# Fitting a minibinder to YgbJ, swap by swap

How does a small protein grip a surface that is part loop and part helix? This site on YgbJ, from Enterobacteriaceae, offers an extended stretch of backbone, nonpolar side chains and scattered charges. A binder has to displace water from these groups while finding new partners for the polar ones it buries.

The target sequence is: MMDVPLGRTSANAITGTLLLLAGGTAEQVERATPILMAMGSELINAGGPGMGIRVKLINNYMSIALNALSAEAAVLCEALNLPFDVAVKVMSGTAAGKGHFTTSWSNKVLSGDLSPAFMIDLAHKDLGIALDVANQLHVPMPLGAASREVYSQARAAGRGRQDWSAILEQVRVSAGMTAKVKM

The starting minibinder, 90 residues long, is: SDSNPLPVFIPRDALSVDESLALLRRFSAAVGEKVYGGADATVRLDESAATRDVPGAVRATIRKDGRVVAVLDIYLNREGSSDLIFRIYK

A model of the two together, with the target as the first chain:
């Protein structure tokens, strides 16, 4: 059996531009490639069986932790009275801005829509899985642990079934600001 | 048939049930056209695949010249997420 977790977002599923993270033998990947490339635009051979899931675990950790970090940056930007669109335009020219500001947030929290493409509850669960695996392998993840608590705060506030971009609203409220999108 | 099926597992994703169905229909049609040169695809609900945690499966069967060349399943769950399982014949 081979494993092929999907990269990118549900918007890429609609446009047929998914990233395919293939975990299989070279023979298995070769057999499956014509079919898999009907679903996406890029296939990465991650190695043997199970390697696709491992790469997805790492990427998922990065994305979920980055979402919390991005929320802190956006709220700090607001507290400085820096126009957010200006900050994003500058940051998009750097490694710091190649993330959520112009992707998963654009048509969600930044457009006033908190309906879930990826629920806060699921992001919290997935981050928990990454932390458990890291603990078993003795890999310290202090940034991951702190990030999970941001999601825990959002769940305690009743945001568990909202889109993960709603972490921005939770961090805004935690800083004593008024939420911009009604619950 | 040339039975050495390759099972391909696509783990649960954030796709809704409707998005997963649209993906299944689009990809089964694209596979039939691009991989098998105009193979016919039919999509059916298969409630016999239901389990305690999976209420059923939606199956696309791809046929070329009356023979099954691929089967694609989406296993639905109660959270609205789905796993895709492909079986590639030959």
């Amino acid at each position: 059996m081979m494993d092929v977790p999907l990269g990118r977002t549900s918007a890429n599923a609609i446009t047929g531009t998914l990233l395919l993270l293939a975990g299989g033998t070279a023979e298995q990947v070769e057999r499956a490639t014509p079919i898999l490339m009907a679903m996406g635009s890029e296939l990465i051979n991650a190695g043997g069986p199970g390697m696709g899931i491992r790469v997805k675990l790492i990427n998922n950790y990065m994305s979920i932790a980055l979402n919390a970090l991005s929320a802190e940056a956006a709220v700090l930007c607001e507290a400085l009275n820096l126009p957010f669109d200006v900050a994003v335009k500058v940051m998009s020219g750097t490694a710091a801005g190649k993330g959520h500001f112009t992707t998963s947030w654009s048509n969600k929290v930044l457009s006033g829509d908190l309906s879930p493409a990826f629920m806060i509850d699921l992001a919290h669960k997935d981050l928990g899985i990454a932390l458990d695996v890291a603990n078993q392998l003795h890999v310290p993840m202090p940034l991951g642990a702190a990030s999970r608590e941001v999601y825990s705060q959002a769940r305690a506030a009743g945001r568990g079934r909202q889109d993960w971009s709603a972490i921005l609203e939770q961090v805004r409220v935690s800083a004593g600001m008024t939420a911009k999108v009604k619950m | 048939s040339d039975s050495n099926p390759l099972p391909v597992f696509i783990p649960r994703d954030a796709l809704s049930v409707d998005e997963s169905l649209a993906l299944l229909r689009r990809f089964s049609a694209a596979v039939g056209e691009k991989v098998y040169g105009g193979a016919d695809a039919t999509v059916r609900l298969d409630e016999s695949a239901a389990t305690r945690d999976v209420p059923g499966a939606v199956r696309a069967t791809i046929r070329k010249d009356g023979r099954v060349v691929a089967v694609l399943d989406i296993y639905l769950n109660r959270e609205g997420s789905s796993d895709l399982i492909f079986r590639i014949y030959k």

All structures and binding effects described here come from computation rather than measurement. Each step makes one or two swaps in the best design so far, and they carry forward only if predicted binding is stronger.

## Arginine in place of Phe9, isoleucine in place of Val31

What happens with arginine in the binder's first strand and isoleucine in its first helix? Predicted binding is weaker. Phe9 lies against target Met1 and shares backbone hydrogen bonds with target Met2 and Val4, while Val31 meets target Ile35. The variant cannot be placed reliably, and this step alone cannot separate the swaps.

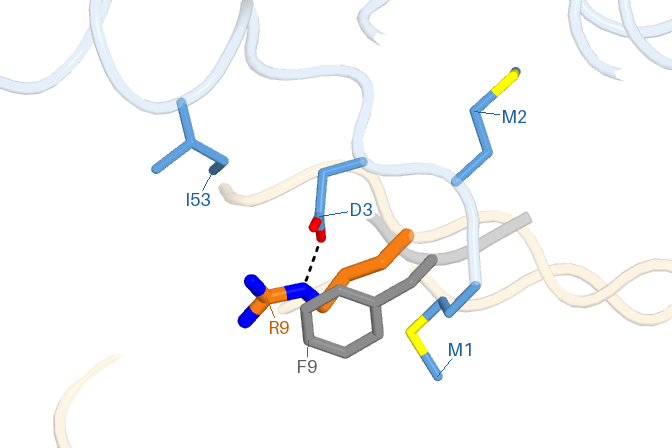
Arginine in place of Phe9, with the old side chain gray, the new one orange, and target Met1, Met2, Asp3 and Ile53 blue. Throughout, dashed lines are the polar contacts of just the one model drawn; the text goes by what most predictions agree on, which may be fewer bonds.

## Arginine in place of Phe9

How does the arginine fare by itself? Again predicted binding weakens, with no dependable model of the complex. A charged side chain is probably a poor substitute for the ring against target Met1.

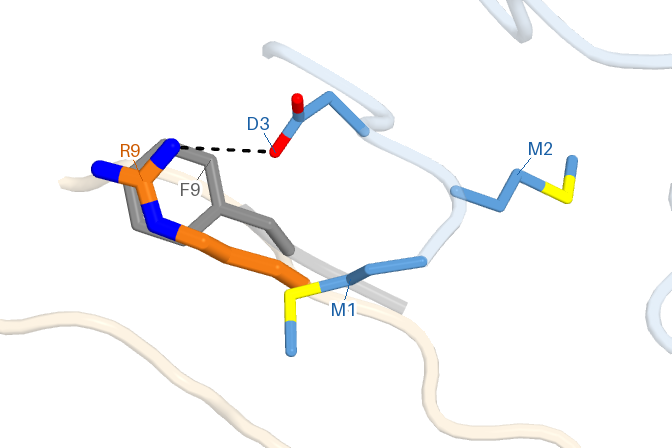
Arginine in place of Phe9, beside target Met1, Met2 and Asp3.

## Isoleucine in place of both Val31 and Phe86

What if the first helix and fifth strand each receive an isoleucine? Predicted binding is stronger, and both swaps carry forward. Ile31 keeps target Ile35 and adds Met39, while Ile86 keeps target Ile35 and trades Leu36 for Met39. Binder Lys34 also reaches target Ala38, though some contacts elsewhere disappear. Branched nonpolar side chains seem to suit this greasy helix face, but the credit belongs to the pair.

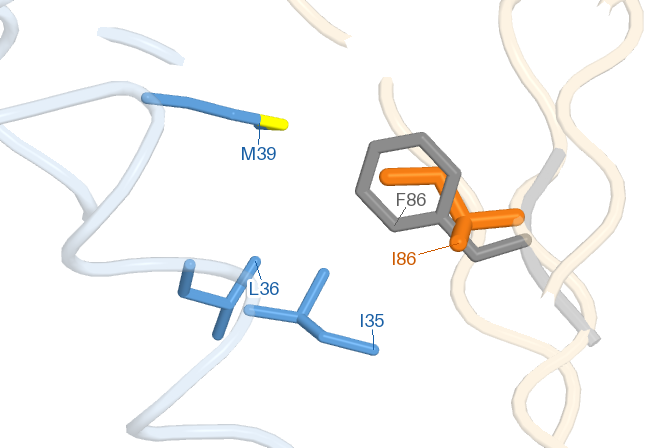
Isoleucine in place of Phe86, with target Ile35, Leu36 and Met39.

## Lysine in place of Arg12

Does it matter which positive residue occupies this binder loop? With lysine, predicted binding is far weaker. Arg12 rests on target Leu6, whereas the variant has no trustworthy placement. Since the charge is unchanged, arginine's reach or its flat, hydrogen-bonding tip may be what counts.

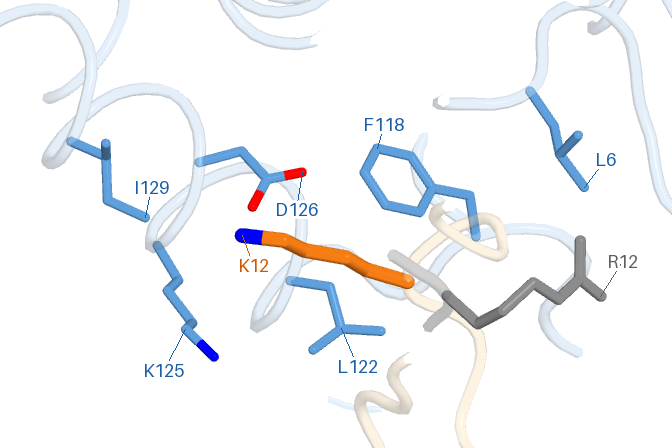
Lysine in place of Arg12, overlaid on the earlier complex near target Leu6, Phe118, Lys125 and Asp126.

## Valine in place of Leu23, leucine in place of Val35

What comes of shrinking one side chain in the first helix and enlarging another? The pair makes predicted binding much weaker. Leu23 only grazes target Ala13, and Val35 sits against target Pro34 and Ile35. The new arrangement is uncertain, but both positions stay nonpolar, which points toward shape as the problem.

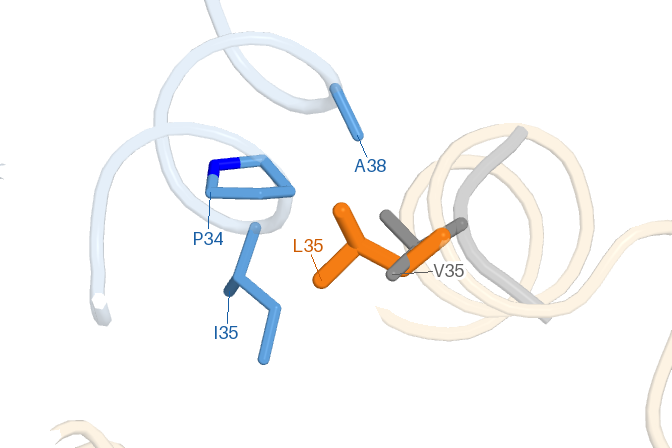
Leucine in place of Val35, overlaid on the earlier complex beside target Pro34, Ile35 and Ala38.

## Histidine in place of Ile10, isoleucine in place of Phe27

How do histidine in the first strand and isoleucine in the first helix fare together? They weaken predicted binding greatly. Ile10 contacts target Val4 and Leu6, and Phe27 covers target Leu18 and Met39. No reliable complex emerges, though either added polarity or lost bulk could spoil this nonpolar packing.

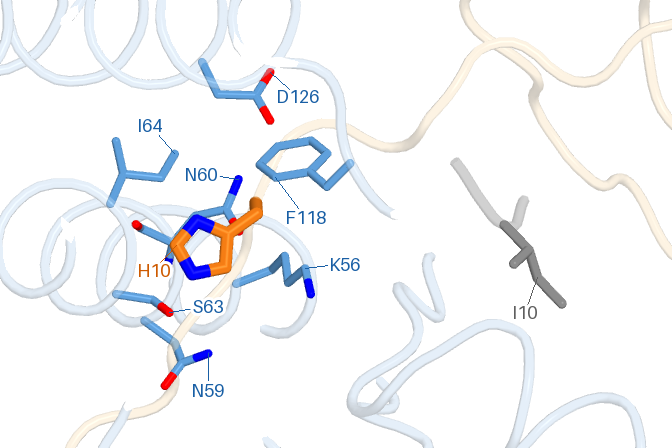
Histidine in place of Ile10, overlaid on the earlier complex with target Lys56, Asn60, Phe118 and Asp126.

## Tryptophan in place of Phe27

And a larger aromatic ring at that helix position? Tryptophan strengthens predicted binding and joins the best design so far. Phe27 touches target Leu18 and Met39, but Trp27 retains only Met39, so the contacts alone do not explain the gain. The broader ring may cover the flexible methionine more fully.

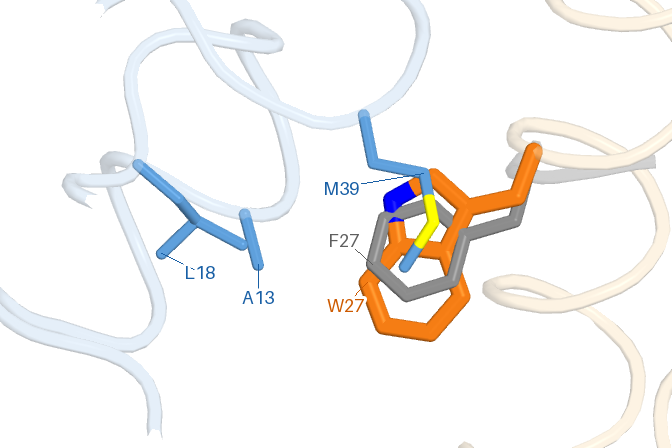
Tryptophan in place of Phe27, with target Ala13, Leu18 and Met39.

## Glutamate in place of Phe9

What does a negative charge do in the first strand? Predicted binding becomes far weaker. Glu9 keeps the backbone hydrogen bonds to target Met2 and Val4, but loses the ring's contacts with target Met1 and Ile53. Strand pairing apparently needs help from side-chain packing, and nearby target Asp3 may also repel the carboxylate.

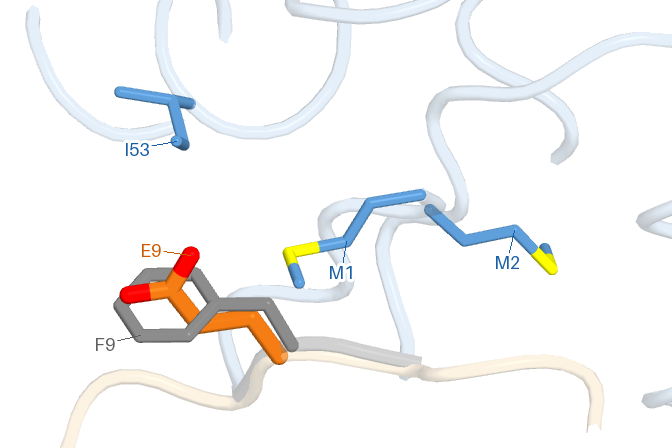
Glutamate in place of Phe9, beside target Met1, Met2 and Ile53.

## Isoleucine in place of Leu84

What follows when a fifth-strand leucine becomes its isomer? The result is weaker predicted binding. Leu84 just brushes target Met39, and Ile84 has no consistent partner. Binder Leu6 and Ile10 lose target Met2 and Val4 respectively, although other contacts form. Branching closer to the backbone may subtly alter how the sheet sits.

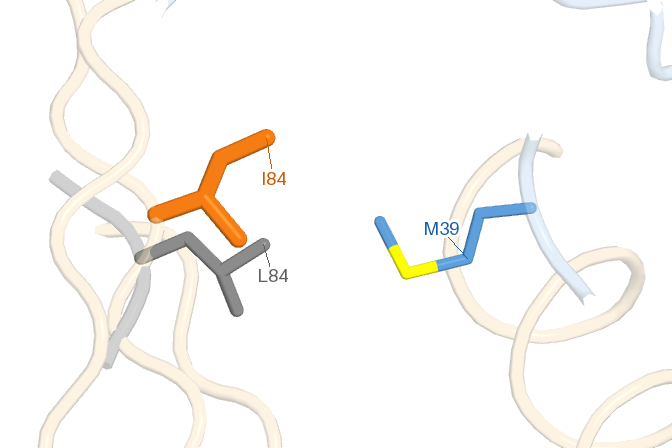
Isoleucine in place of Leu84, near target Met39.

## Isoleucine in place of Val8, arginine in place of Phe9

How does the first strand respond to isoleucine and arginine side by side? Binding is predicted to be weaker. Ile8 keeps target Met2 and Val4 and adds Ala32, while Arg9 retains its backbone bonds and target Met1 but loses Ile53. Binder Asp2 gains a salt bridge to target Arg31, yet the additions seemingly fail to make up for the missing ring.

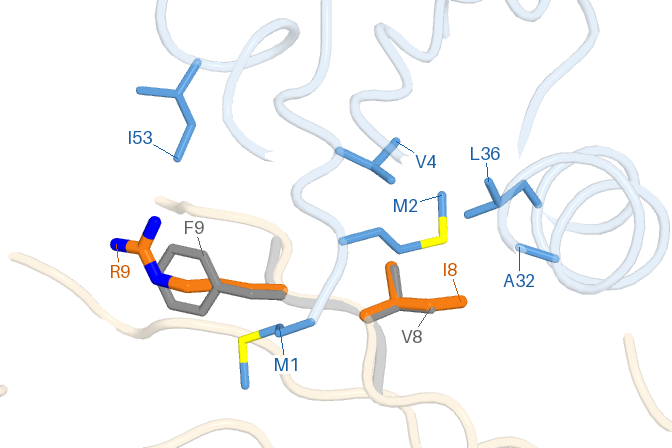
Isoleucine in place of Val8 and arginine in place of Phe9, with target Met1, Met2, Val4, Ala32 and Ile53.

## Arginine in place of Phe9, with Trp27 present

What does arginine alone do now that the binder carries Trp27, Ile31 and Ile86? It still gives weaker predicted binding. Arg9 keeps the backbone bonds and target Met1, and even forms a salt bridge with target Asp3, but loses Ile53. Its long carbon stem may replace some of the ring's packing, which would explain why it costs less than glutamate.

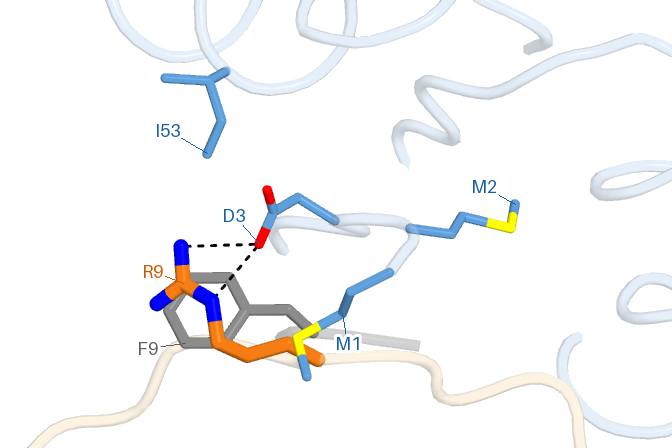
Arginine in place of Phe9, among target Met1, Met2, Asp3 and Ile53.

## Leucine in place of Asn4, tryptophan in place of Ile88

What about leucine in the opening loop and tryptophan in the fifth strand? Much weaker predicted binding follows. Asn4 skims target Arg31, while Leu4 finds no lasting contact. Trp88 still meets target Ala32 and Ile35, but lacks Ile88's backbone hydrogen bond to Arg31. The bulky ring may displace the strand, though the loop swap could contribute too.

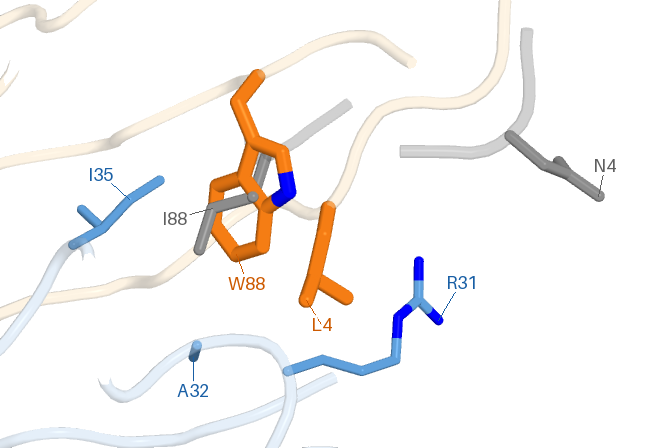
Leucine in place of Asn4 and tryptophan in place of Ile88, with target Arg31, Ala32 and Ile35.

## Alanine in place of Leu6, tyrosine in place of Arg26

How does the binder take alanine in its first strand and tyrosine in its first helix? Predicted binding weakens sharply. Binder Leu6 nestles among target Met2, Gln28 and Arg31, while Arg26 leans on target Ile14 and hydrogen-bonds to its backbone. The variant's position is unresolved, but alanine is probably too short for the first role, and tyrosine may not reproduce the second.

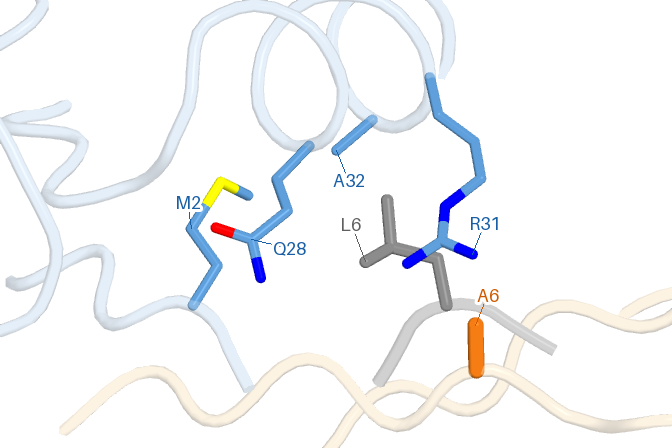
Alanine in place of binder Leu6, with target Met2, Gln28, Arg31 and Ala32.

## Threonine in place of Ile31, serine in place of Lys34

What do two small hydroxyl-bearing side chains bring to the first helix? They leave predicted binding weaker. Thr31 preserves the contact with target Ile35, but Ser34 hardly reaches target Ala38, where the lysine rests. Both swaps remove carbon from a nonpolar patch, a plausible reason for the decline.

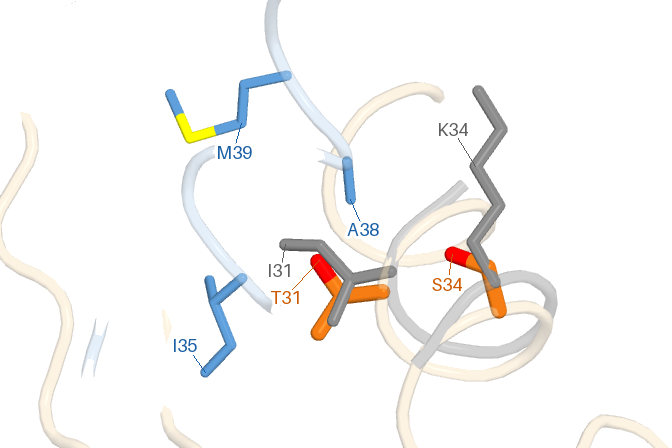
Threonine in place of Ile31 and serine in place of Lys34, facing target Ile35, Ala38 and Met39.

## Aspartate in place of Leu6, glycine in place of Ile86

What is the effect of aspartate in the first strand with glycine in the fifth? Predicted binding is far weaker. Binder Leu6 normally meets target Met2, Gln28 and Arg31, and Ile86 covers target Ile35 and Met39. The variant yields no convincing complex. Lost nonpolar surface is a likely cause, and glycine may also loosen the sheet.

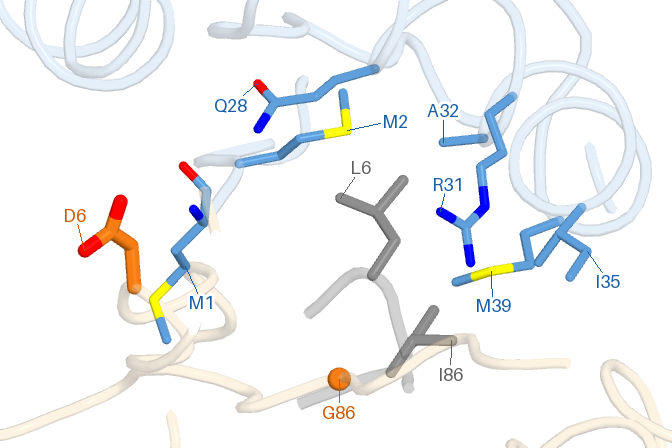
Aspartate in place of binder Leu6 and glycine in place of Ile86, overlaid on the earlier complex with target Met2, Arg31, Ile35 and Met39.

## Arginine in place of Phe9, asparagine in place of Lys90

What if the strand's arginine comes with asparagine at the binder's last position? This combination weakens predicted binding. Arg9 holds target Met1 and the backbone pairing but gives up Ile53. Asn90 scarcely meets target Arg31, against which Lys90 lies. Arginine alone is already unfavorable, so asparagine's share is unclear.

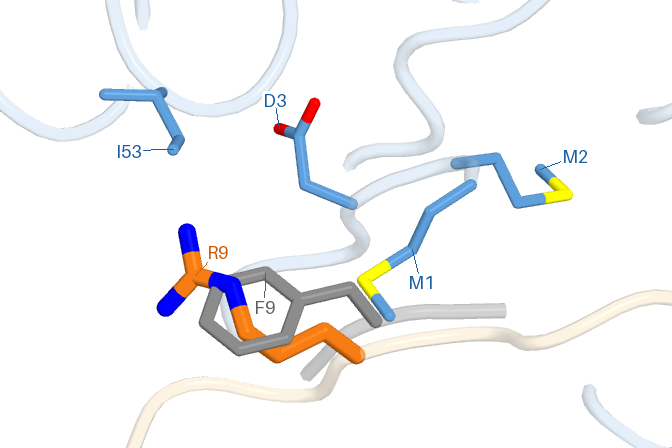
Arginine in place of Phe9, near target Met1, Met2, Asp3 and Ile53.

## Valine in place of Pro5, methionine in place of Asp13

How do valine in the first strand and methionine in the following loop behave? Predicted binding is stronger, and both are kept. Val5, like proline, only grazes target Arg31. Asp13 touches target Leu122 and sits near the similarly charged Asp126, whereas Met13 settles against target Leu6.

Binder Arg12 gains a salt bridge to target Asp126, despite approaching the positive Lys125, and binder Asn4 regains a backbone hydrogen bond to target Arg31. Relief of acidic repulsion and new packing may explain the gain, but neither swap is tested alone.

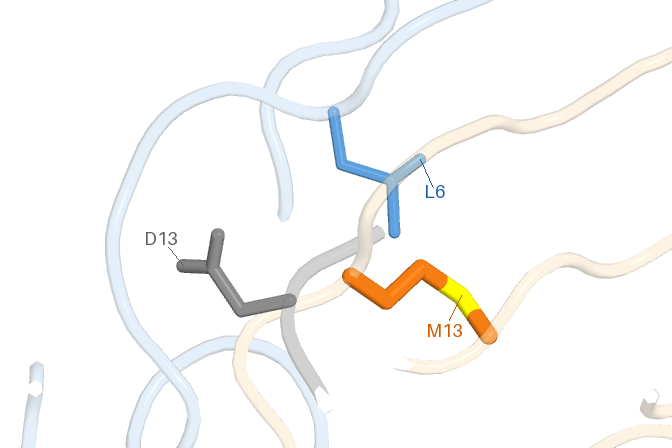
Methionine in place of Asp13 beside target Leu6, with the old binder overlaid on the new complex.

## Lysine in place of Ile10, threonine in place of Tyr36

What happens with lysine in the first strand and threonine in the first helix? Predicted binding turns much weaker. Ile10 contacts target Val4 and Leu6, and Tyr36 contacts target Ile35, but neither replacement holds a steady partner. The binder shifts, making new contacts elsewhere while its Leu6 leaves target Gln28 and Arg31. One or both original side chains probably help set its position.

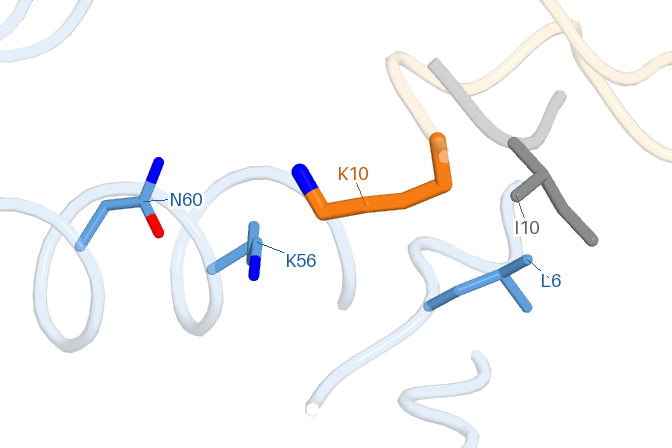
Lysine in place of Ile10 near target Leu6, Lys56 and Asn60, with the old binder overlaid on the new complex.

## What YgbJ asks of a binder

The best design overall is: SDSNVLPVFIPRMALSVDESLALLRRWSAAIGEKVYGGADATVRLDESAATRDVPGAVRATIRKDGRVVAVLDIYLNREGSSDLIIRIYK

It carries Val5, Met13, Trp27, Ile31 and Ile86. Its predicted binding is far stronger than the starting design's, and its interface is modelled with confidence.

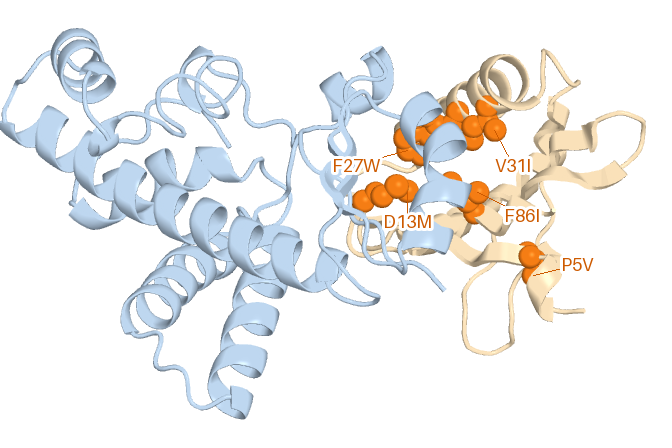
The whole final complex, with the target pale blue, the binder pale orange and side chains that differ from the start as orange spheres.

The predictions favor a binder strand that pairs with the backbone of target Met2 and Val4 through Pro7 and Phe9, supported by nonpolar side chains at binder positions 6, 8 and 10. At position 9, they prefer the aromatic ring to either charge tried, even when arginine makes a salt bridge.

Against the target helix bearing Ile35 and Met39, they favor a broad ring at binder position 27 and branched nonpolar residues at 31, 35, 86 and 88, bordered by Lys34 and Tyr36. Near target Asp126, the preferred binder loop has arginine at 12 and uncharged methionine at 13, while binder Arg26 supplies a hydrogen bond to the backbone of target Ile14.

The predictions generally disfavor charged, polar or very small replacements at the nonpolar contacts, although much of that evidence comes from paired swaps. They also warn against assuming that similar residues are interchangeable: both lysine in place of Arg12 and isoleucine in place of Leu84 weaken predicted binding.